Client: My target is an RNA polymerase sigma-70 region 4 domain-containing protein from Paenibacillus: MNWKESYADTCAELQMMKLREFELRKQWEVAQKAMKEGKLPSSIYCHIDLVKGLELYDKAAEKLNECVDEVMRLESIKRQYESYMDQFTGLDNVILSKRAQGYSLKEIAAHTGHSYGYIRNKMAQHDKVVTTSAKAS

The starting design is a 93-residue minibinder: MKKELKKILKSLSKEELLSFADFVLKKAEENPEAFKNYEDIFERAKTAEQLVFILYILFAGGNPRGYELLDPEKEKELEEFFKELYEEFRKSQ

This is the structural model for those sequences.
């Protein structure tokens, strides 16, 4: 299904961007520490130049913020897919689970207390929504 | 959201930043009681250059979303405090 592939791609890209965020956070913390201490390695003195320190910090912060913005964008897209999937009720989840276990629609209707026609319409609605979402993407 | 103090600090030259920081350090020496809630900042900032670094980290460095160093109410309090100091600095020019 196209929308299921798009959802999986979004989740994978989000995972990749969160790994990048972790690495950029480390770089940002290194730049922050260098500025707080006003120096790089020598105990007596090697000052970090003021302009260089500010540039290093701004660059690290900007890269991290750009990554955070992309993570937020991907999370918003992921939530849109999940909201679409949440159109399925608890009954929908029962129907899909029972079908995966091999129950007939009649058996599902009997177990859930709904008519066969109602269960069949729920399955048809699920297929229609999935097809429409895949075409839109 | 961008903070007004961040814009001010980013607009200043190196010399202006250092002059403002010197002004703040002098004010803290002259009236320590007014700065009592900010002792942790001034434990680390003994020179104008060190204070510029700390202020830049707190406000002007564009801290990424979700990596703010202060809770929002403390950050607002600090921003208002330093904005008042900046206005006093400008009047003293």
């Amino acid at each position: 299904m196209n929308w299921k592939e798009s959802y999986a791609d979004t989740c994978a890209e989000l995972q990749m961007m969160k790994l990048r965020e972790f690495e950029l956070r480390k770089q940002w913390e290194v730049a922050q520490k260098a500025m707080k201490e006003g120096k790089l390695p020598s105990s007596i003195y090697c000052h970090i130049d003021l302009v260089k320190g500010l540039e290093l910090y701004d660059k690290a912060a900007e890269k991290l913020n750009e990554c955070v913005d992309e993570v937020m964008r991907l999370e918003s897209i992921k939530r849109q897919y999940e909201s679409y999937m949440d159109q399925f009720t608890g009954l929908d989840n029962v129907i899909l689970s029972k079908r995966a276990q091999g129950y007939s629609l009649k058996e599902i209707a009997a177990h859930t207390g709904h008519s066969y026609g109602y269960i069949r319409n729920k399955m048809a609605q699920h297929d229609k929504v999935v097809t429409t979402s895949a075409k839109a993407s | 959201m961008k903070k007004e103090l961040k814009k001010i600090l980013k607009s200043l030259s190196k010399e202006e930043l250092l002059s403002f920081a010197d002004f703040v350090l002098k004010k803290a020496e002259e009236n320590p009681e007014a700065f009592k809630n900010y002792e942790d900042i001034f434990e680390r900032a003994k020179t104008a250059e060190q204070l510029v670094f700390i202020l830049y980290i707190l406000f002007a460095g564009g801290n990424p979303r979700g990596y703010e160093l202060l809770d929002p109410e403390k950050e607002k309090e600090l921003e208002e405090f330093f904005k008042e100091l900046y206005e006093e600095f400008r009047k003293s020019q």

How does it sit?

Consultant: Its fourth helix lays F53, Y56 and I57 around target M35, L54 and Y57. The following loop reaches target W28, while binder K14, L18, E49 and V52 gather around target L50. All structures and binding changes here are computed predictions, unconfirmed by measurement.

Client: What do G61L, P64V and Y67I do in round 1?

Consultant: They are expected to hurt relative to the baseline, our best design so far. Binder P64 and Y67 originally touch target W28 and L64, and isoleucine cannot keep tyrosine's hydrogen bond to target E21. The variant has no reliable pose, so its contacts are unknown.

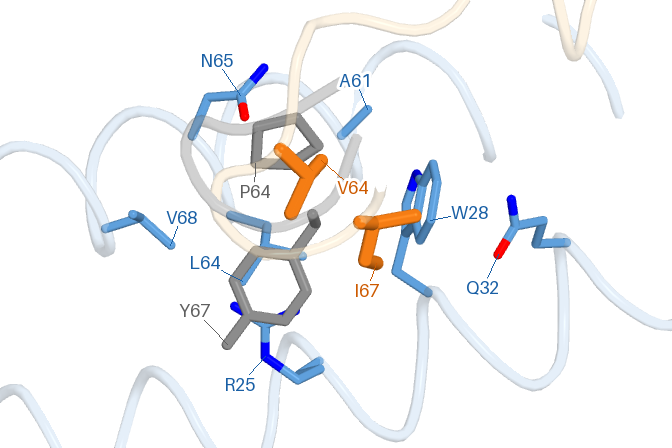
Y67I and P64V near target W28 and L64, with old side chains gray, new ones orange and target residues blue. In every panel, a dashed line is a polar contact in that particular model; a bond that most other predictions lack is treated as absent in the text.

Client: And K14N alone in round 2?

Consultant: A predicted loss. Lysine rests against target L50, which the shorter asparagine may miss here, though its placement is uncertain.

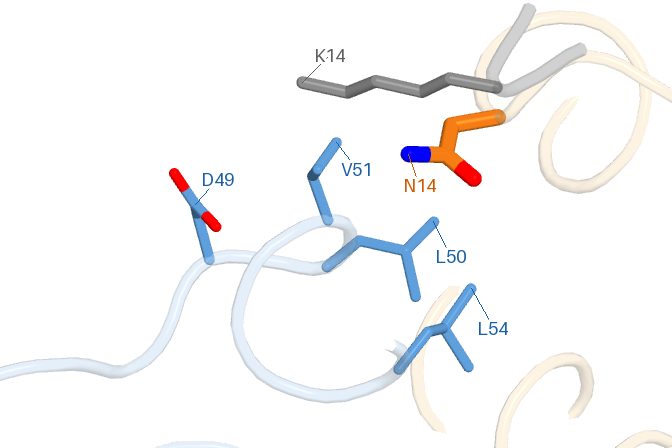
K14N beside target D49, L50 and V51.

Client: Round 3 combines K14F, G62D and Y67Q.

Consultant: The predicted effect is negative, with no dependable pose. Glutamine removes the ring lying against target R25 and W28, and aspartate adds charge where glycine grazes target A61. Either could contribute, as could the bulky phenylalanine.

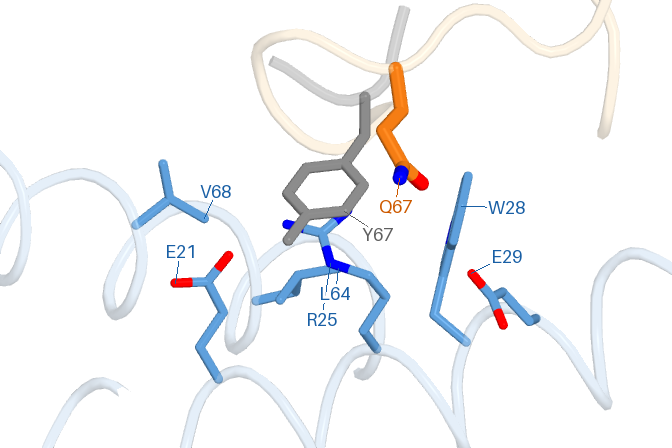
Y67Q near target E21, R25 and W28.

Client: What about E49A, P64W and Y67H in round 4?

Consultant: That design is predicted to bind more weakly. Alanine offers target L50 less surface, and tryptophan may crowd proline's spot beside target W28, but the new arrangement is unresolved.

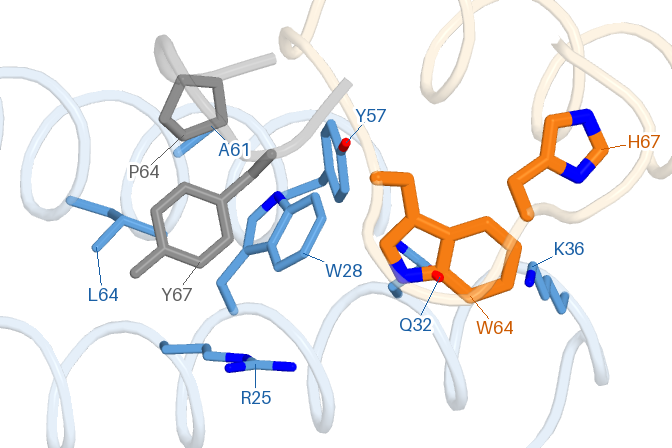
P64W and Y67H, overlaid on the earlier pose, near target W28 and L64.

Client: Round 5 tries F53K, Y56K and P64V.

Consultant: It is inferior by the score. Two rings covering target M35 and L54 become charged chains, probably a poor match for those greasy residues. No trustworthy pose is available to check that.

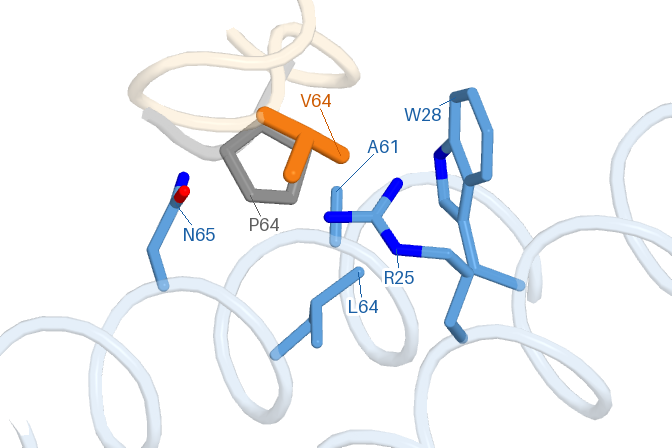
P64V near target W28, A61 and L64.

Client: And F53Q, I57A and P64V in round 6?

Consultant: A predicted gain, and all three enter the baseline. Glutamine keeps phenylalanine's contact with target M35 and L50, and its amide adds a hydrogen bond to the backbone of target K39. The smaller alanine still touches target M35 and Y57, while valine retains proline's packing against target W28. The new bond may help, but no edit is isolated.

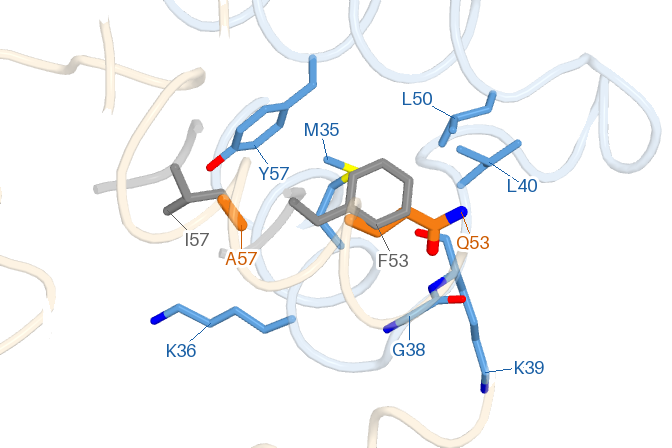
F53Q and I57A around target M35, K39 and Y57.

Client: Round 7 adds A57V, G61S, G62P and N63D.

Consultant: Together they are expected to hurt. Valine reaches target K36, serine meets target Y57, and aspartate keeps the backbone bond to target N65. Proline loses glycine's backbone hydrogen bond to target D58, and binder Y56 leaves target M35. These mixed changes identify no single cause.

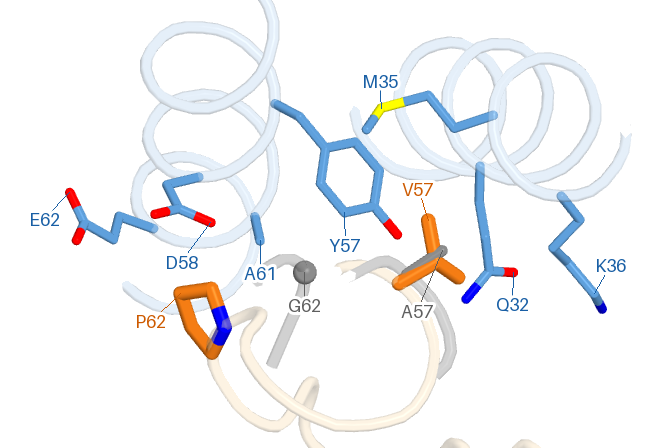
A57V and G62P near target M35, K36 and D58.

Client: How do V52S, G62R and Y67F fare in round 8?

Consultant: They bring a large predicted loss and no credible pose. Serine gives up valine's nonpolar surface against target L50, and arginine may not fit where glycine approaches target D58. Phenylalanine could still cover target W28.

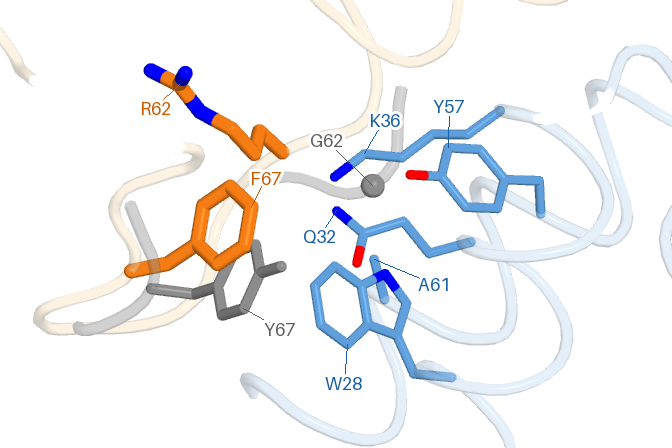
G62R and Y67F, overlaid on the earlier pose, near target W28 and Y57.

Client: Round 9 has K10Y, V52E, G61I and V64A.

Consultant: The predicted effect is strongly negative. Tyrosine cannot replace lysine's salt bridge to target D58, glutamate puts charge by target L50, and alanine offers target W28 less than valine does. These are inferences, since the variant cannot be placed reliably.

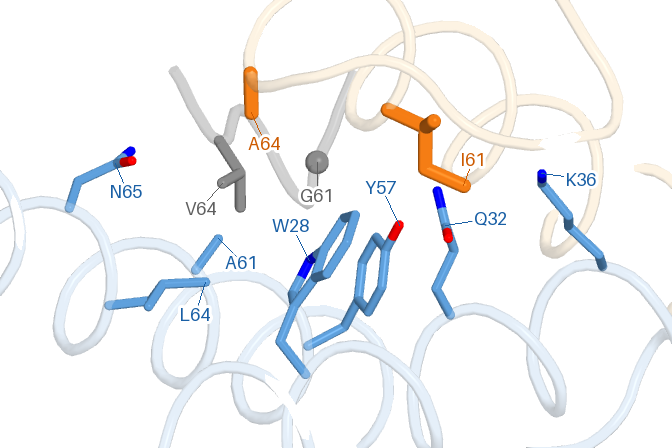
V64A and G61I, overlaid on the earlier pose, near target W28 and Y57.

Client: What does G61S do alone in round 10?

Consultant: It is about level by the score, so the baseline stays. Where glycine makes little contact, serine touches target W28 and hydrogen-bonds to target Q32 and Y57. Packing lost elsewhere, including binder Q53 against target M35, may offset that.

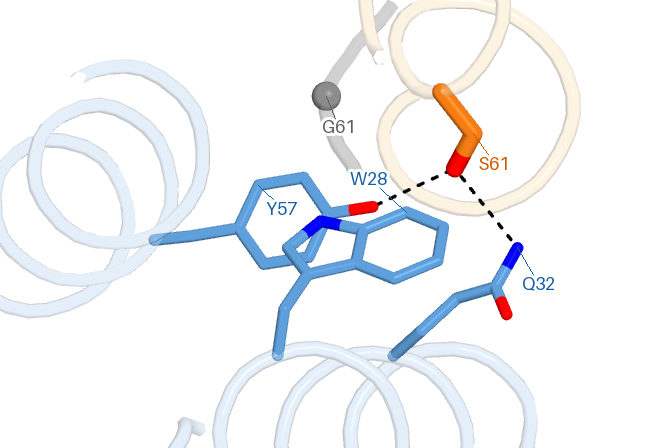
G61S near target W28, Q32 and Y57, with the old binder overlaid on the new pose.

Client: Round 11 combines K10R, L58D, G61S and R65K.

Consultant: This set is predicted to bind more tightly and becomes the baseline. Aspartate forms a salt bridge with target K36, where leucine has no lasting contact. Binder R10 and K65 preserve the bridges to target D58 and D69, while serine only brushes the surface. The added charge pair is a plausible contributor, as is another between binder K6 and target D58.

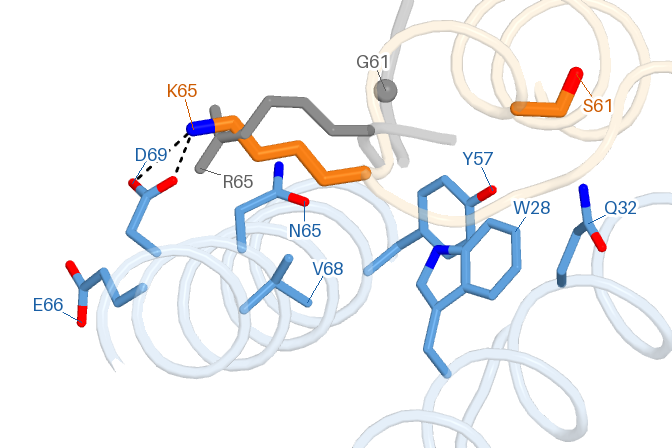
R65K and G61S near target W28, N65 and D69.

Client: And K14N, Q50N and F59L in round 12?

Consultant: They are expected to help, and all carry forward. Binder N14 trades lysine's salt bridge with target D49 for hydrogen bonds to that residue and the backbone of target L50 and V51. Binder N50 adds a bond to the backbone of target G38, while position 59 still makes no stable contact. Given round 2, the value of K14N may depend on its surroundings, or its companions may supply the gain.

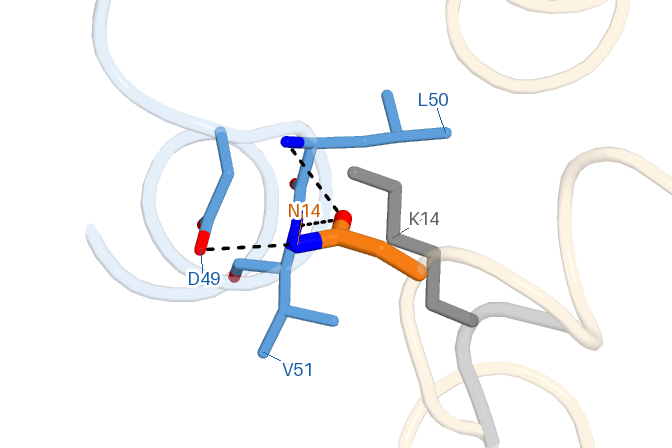
K14N beside target D49, L50 and V51.

Client: Round 13 tries N14H, L17F, I54D and Y56K.

Consultant: It is far inferior by the score, and its pose is uncertain. Histidine may break asparagine's backbone bonds, and phenylalanine may crowd target L50. Aspartate replaces nonpolar packing against target K36, while lysine removes the ring spanning target M35, L54 and Y57.

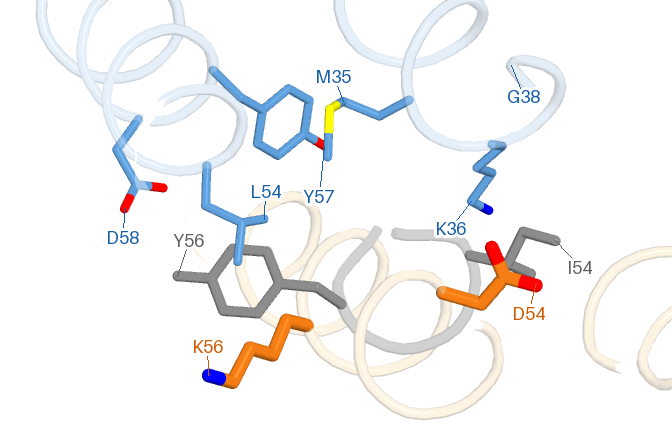
Y56K and I54D near target M35, K36 and D58.

Client: What about R10Y, Q53Y and A57F in round 14?

Consultant: Binding is predicted to be much weaker. Losing arginine forfeits the salt bridge to target D58, and rings replacing glutamine and alanine may overfill the space around target M35. Without a convincing pose, that remains conjecture.

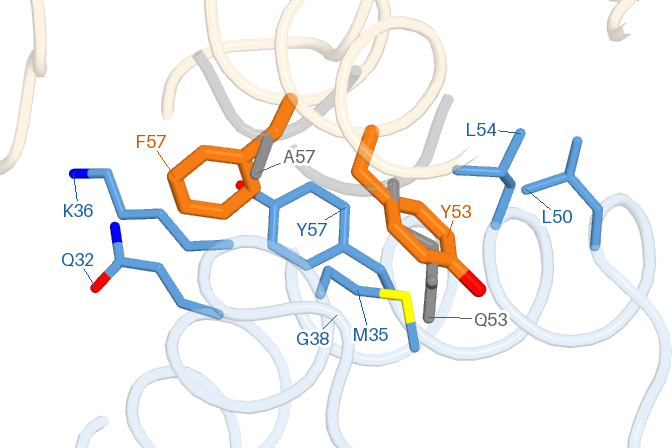
Q53Y and A57F around target M35, K36 and L50.

Client: Round 15 brings S13T, L18P and R44H.

Consultant: A large predicted loss. Histidine touches target E37 but drops arginine's hydrogen bond to the backbone of target K36. The other edited positions lose only glancing contacts, although proline may distort the binder's second helix, where N14 loses its bond to target V51.

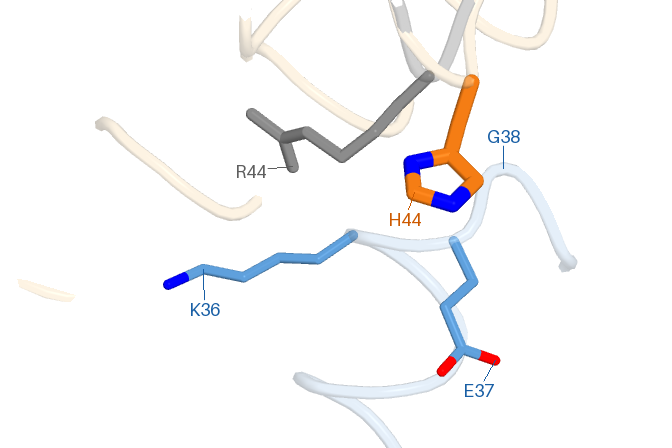
R44H beside target K36, E37 and G38.

Client: And G62P alone in round 16?

Consultant: The predicted effect is positive, so it joins the baseline. Neither residue holds a contact with the target here, and binder Y67 loses its bond to target Q32, so contacts do not explain the gain. Proline might stiffen the helix end. Unlike in round 7, the glycine has no target hydrogen bond to surrender.

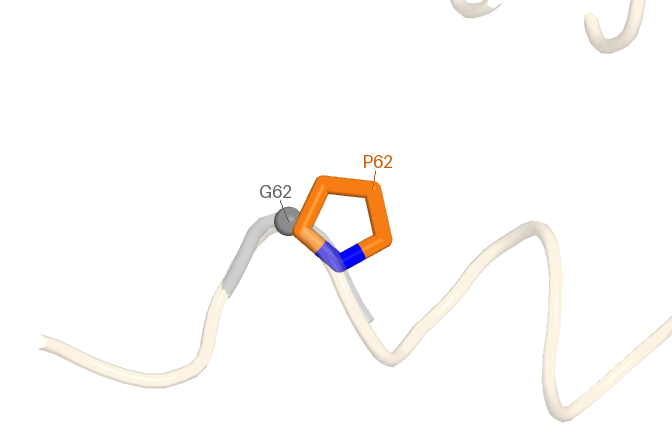
G62P, with no target residue near enough to draw.

Client: Round 17 tries N14H, R44Q and Y56H.

Consultant: These are expected to hurt. Binder H56 keeps tyrosine's packing partners and its bond to target D58. However, binder H14 and Q44 merely touch the target, losing hydrogen bonds to its backbone at L50, V51 and K36, which seems the likelier cost.

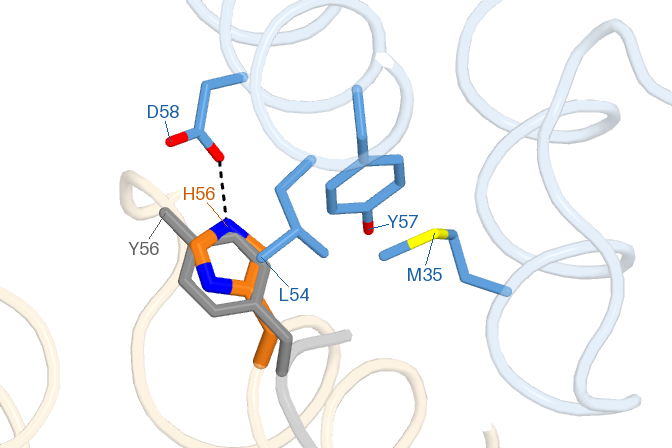
Y56H among target M35, L54, Y57 and D58.

Client: Which design is best overall?

Consultant: The round 16 baseline is far superior to the start by the score, with a confidently predicted interface. It carries K10R, K14N, Q50N, F53Q, I57A, L58D, F59L, G61S, G62P, P64V and R65K.

Its sequence is: MKKELKKILRSLSNEELLSFADFVLKKAEENPEAFKNYEDIFERAKTAENLVQILYADLASPNVKGYELLDPEKEKELEEFFKELYEEFRKSQ

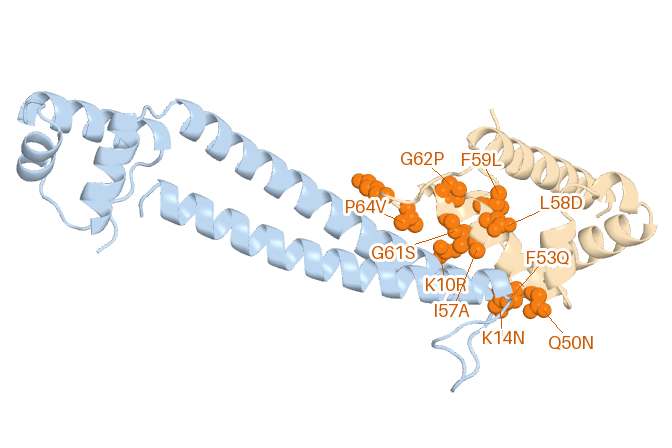
The final complex, with the target pale blue, the binder pale orange and side chains that differ from the start as orange spheres.

Client: So what does this target want from a binder?

Consultant: The predictions favor nonpolar packing of modest bulk, bordered by polar contacts. Binder Y56 supplies a ring over target M35, L54 and Y57, with a small A57 alongside. Binder L17 and V52 cover target L50, and binder V64 and Y67 cover target W28.

Around these, they favor hydrogen-bonding side chains at binder N14, R44 and N50 to meet exposed target backbone, and glutamine at 53 beside the target's G38 loop. Binder R10, D58 and K65 complement the charges of target D58, K36 and D69, respectively. Proline suits binder position 62 in this setting.

They disfavor sets that put polar residues at binder position 52, lysine at 56, large rings at both 53 and 57, or proline at 18. Those warnings come from combined edits, so each edit's share is uncertain.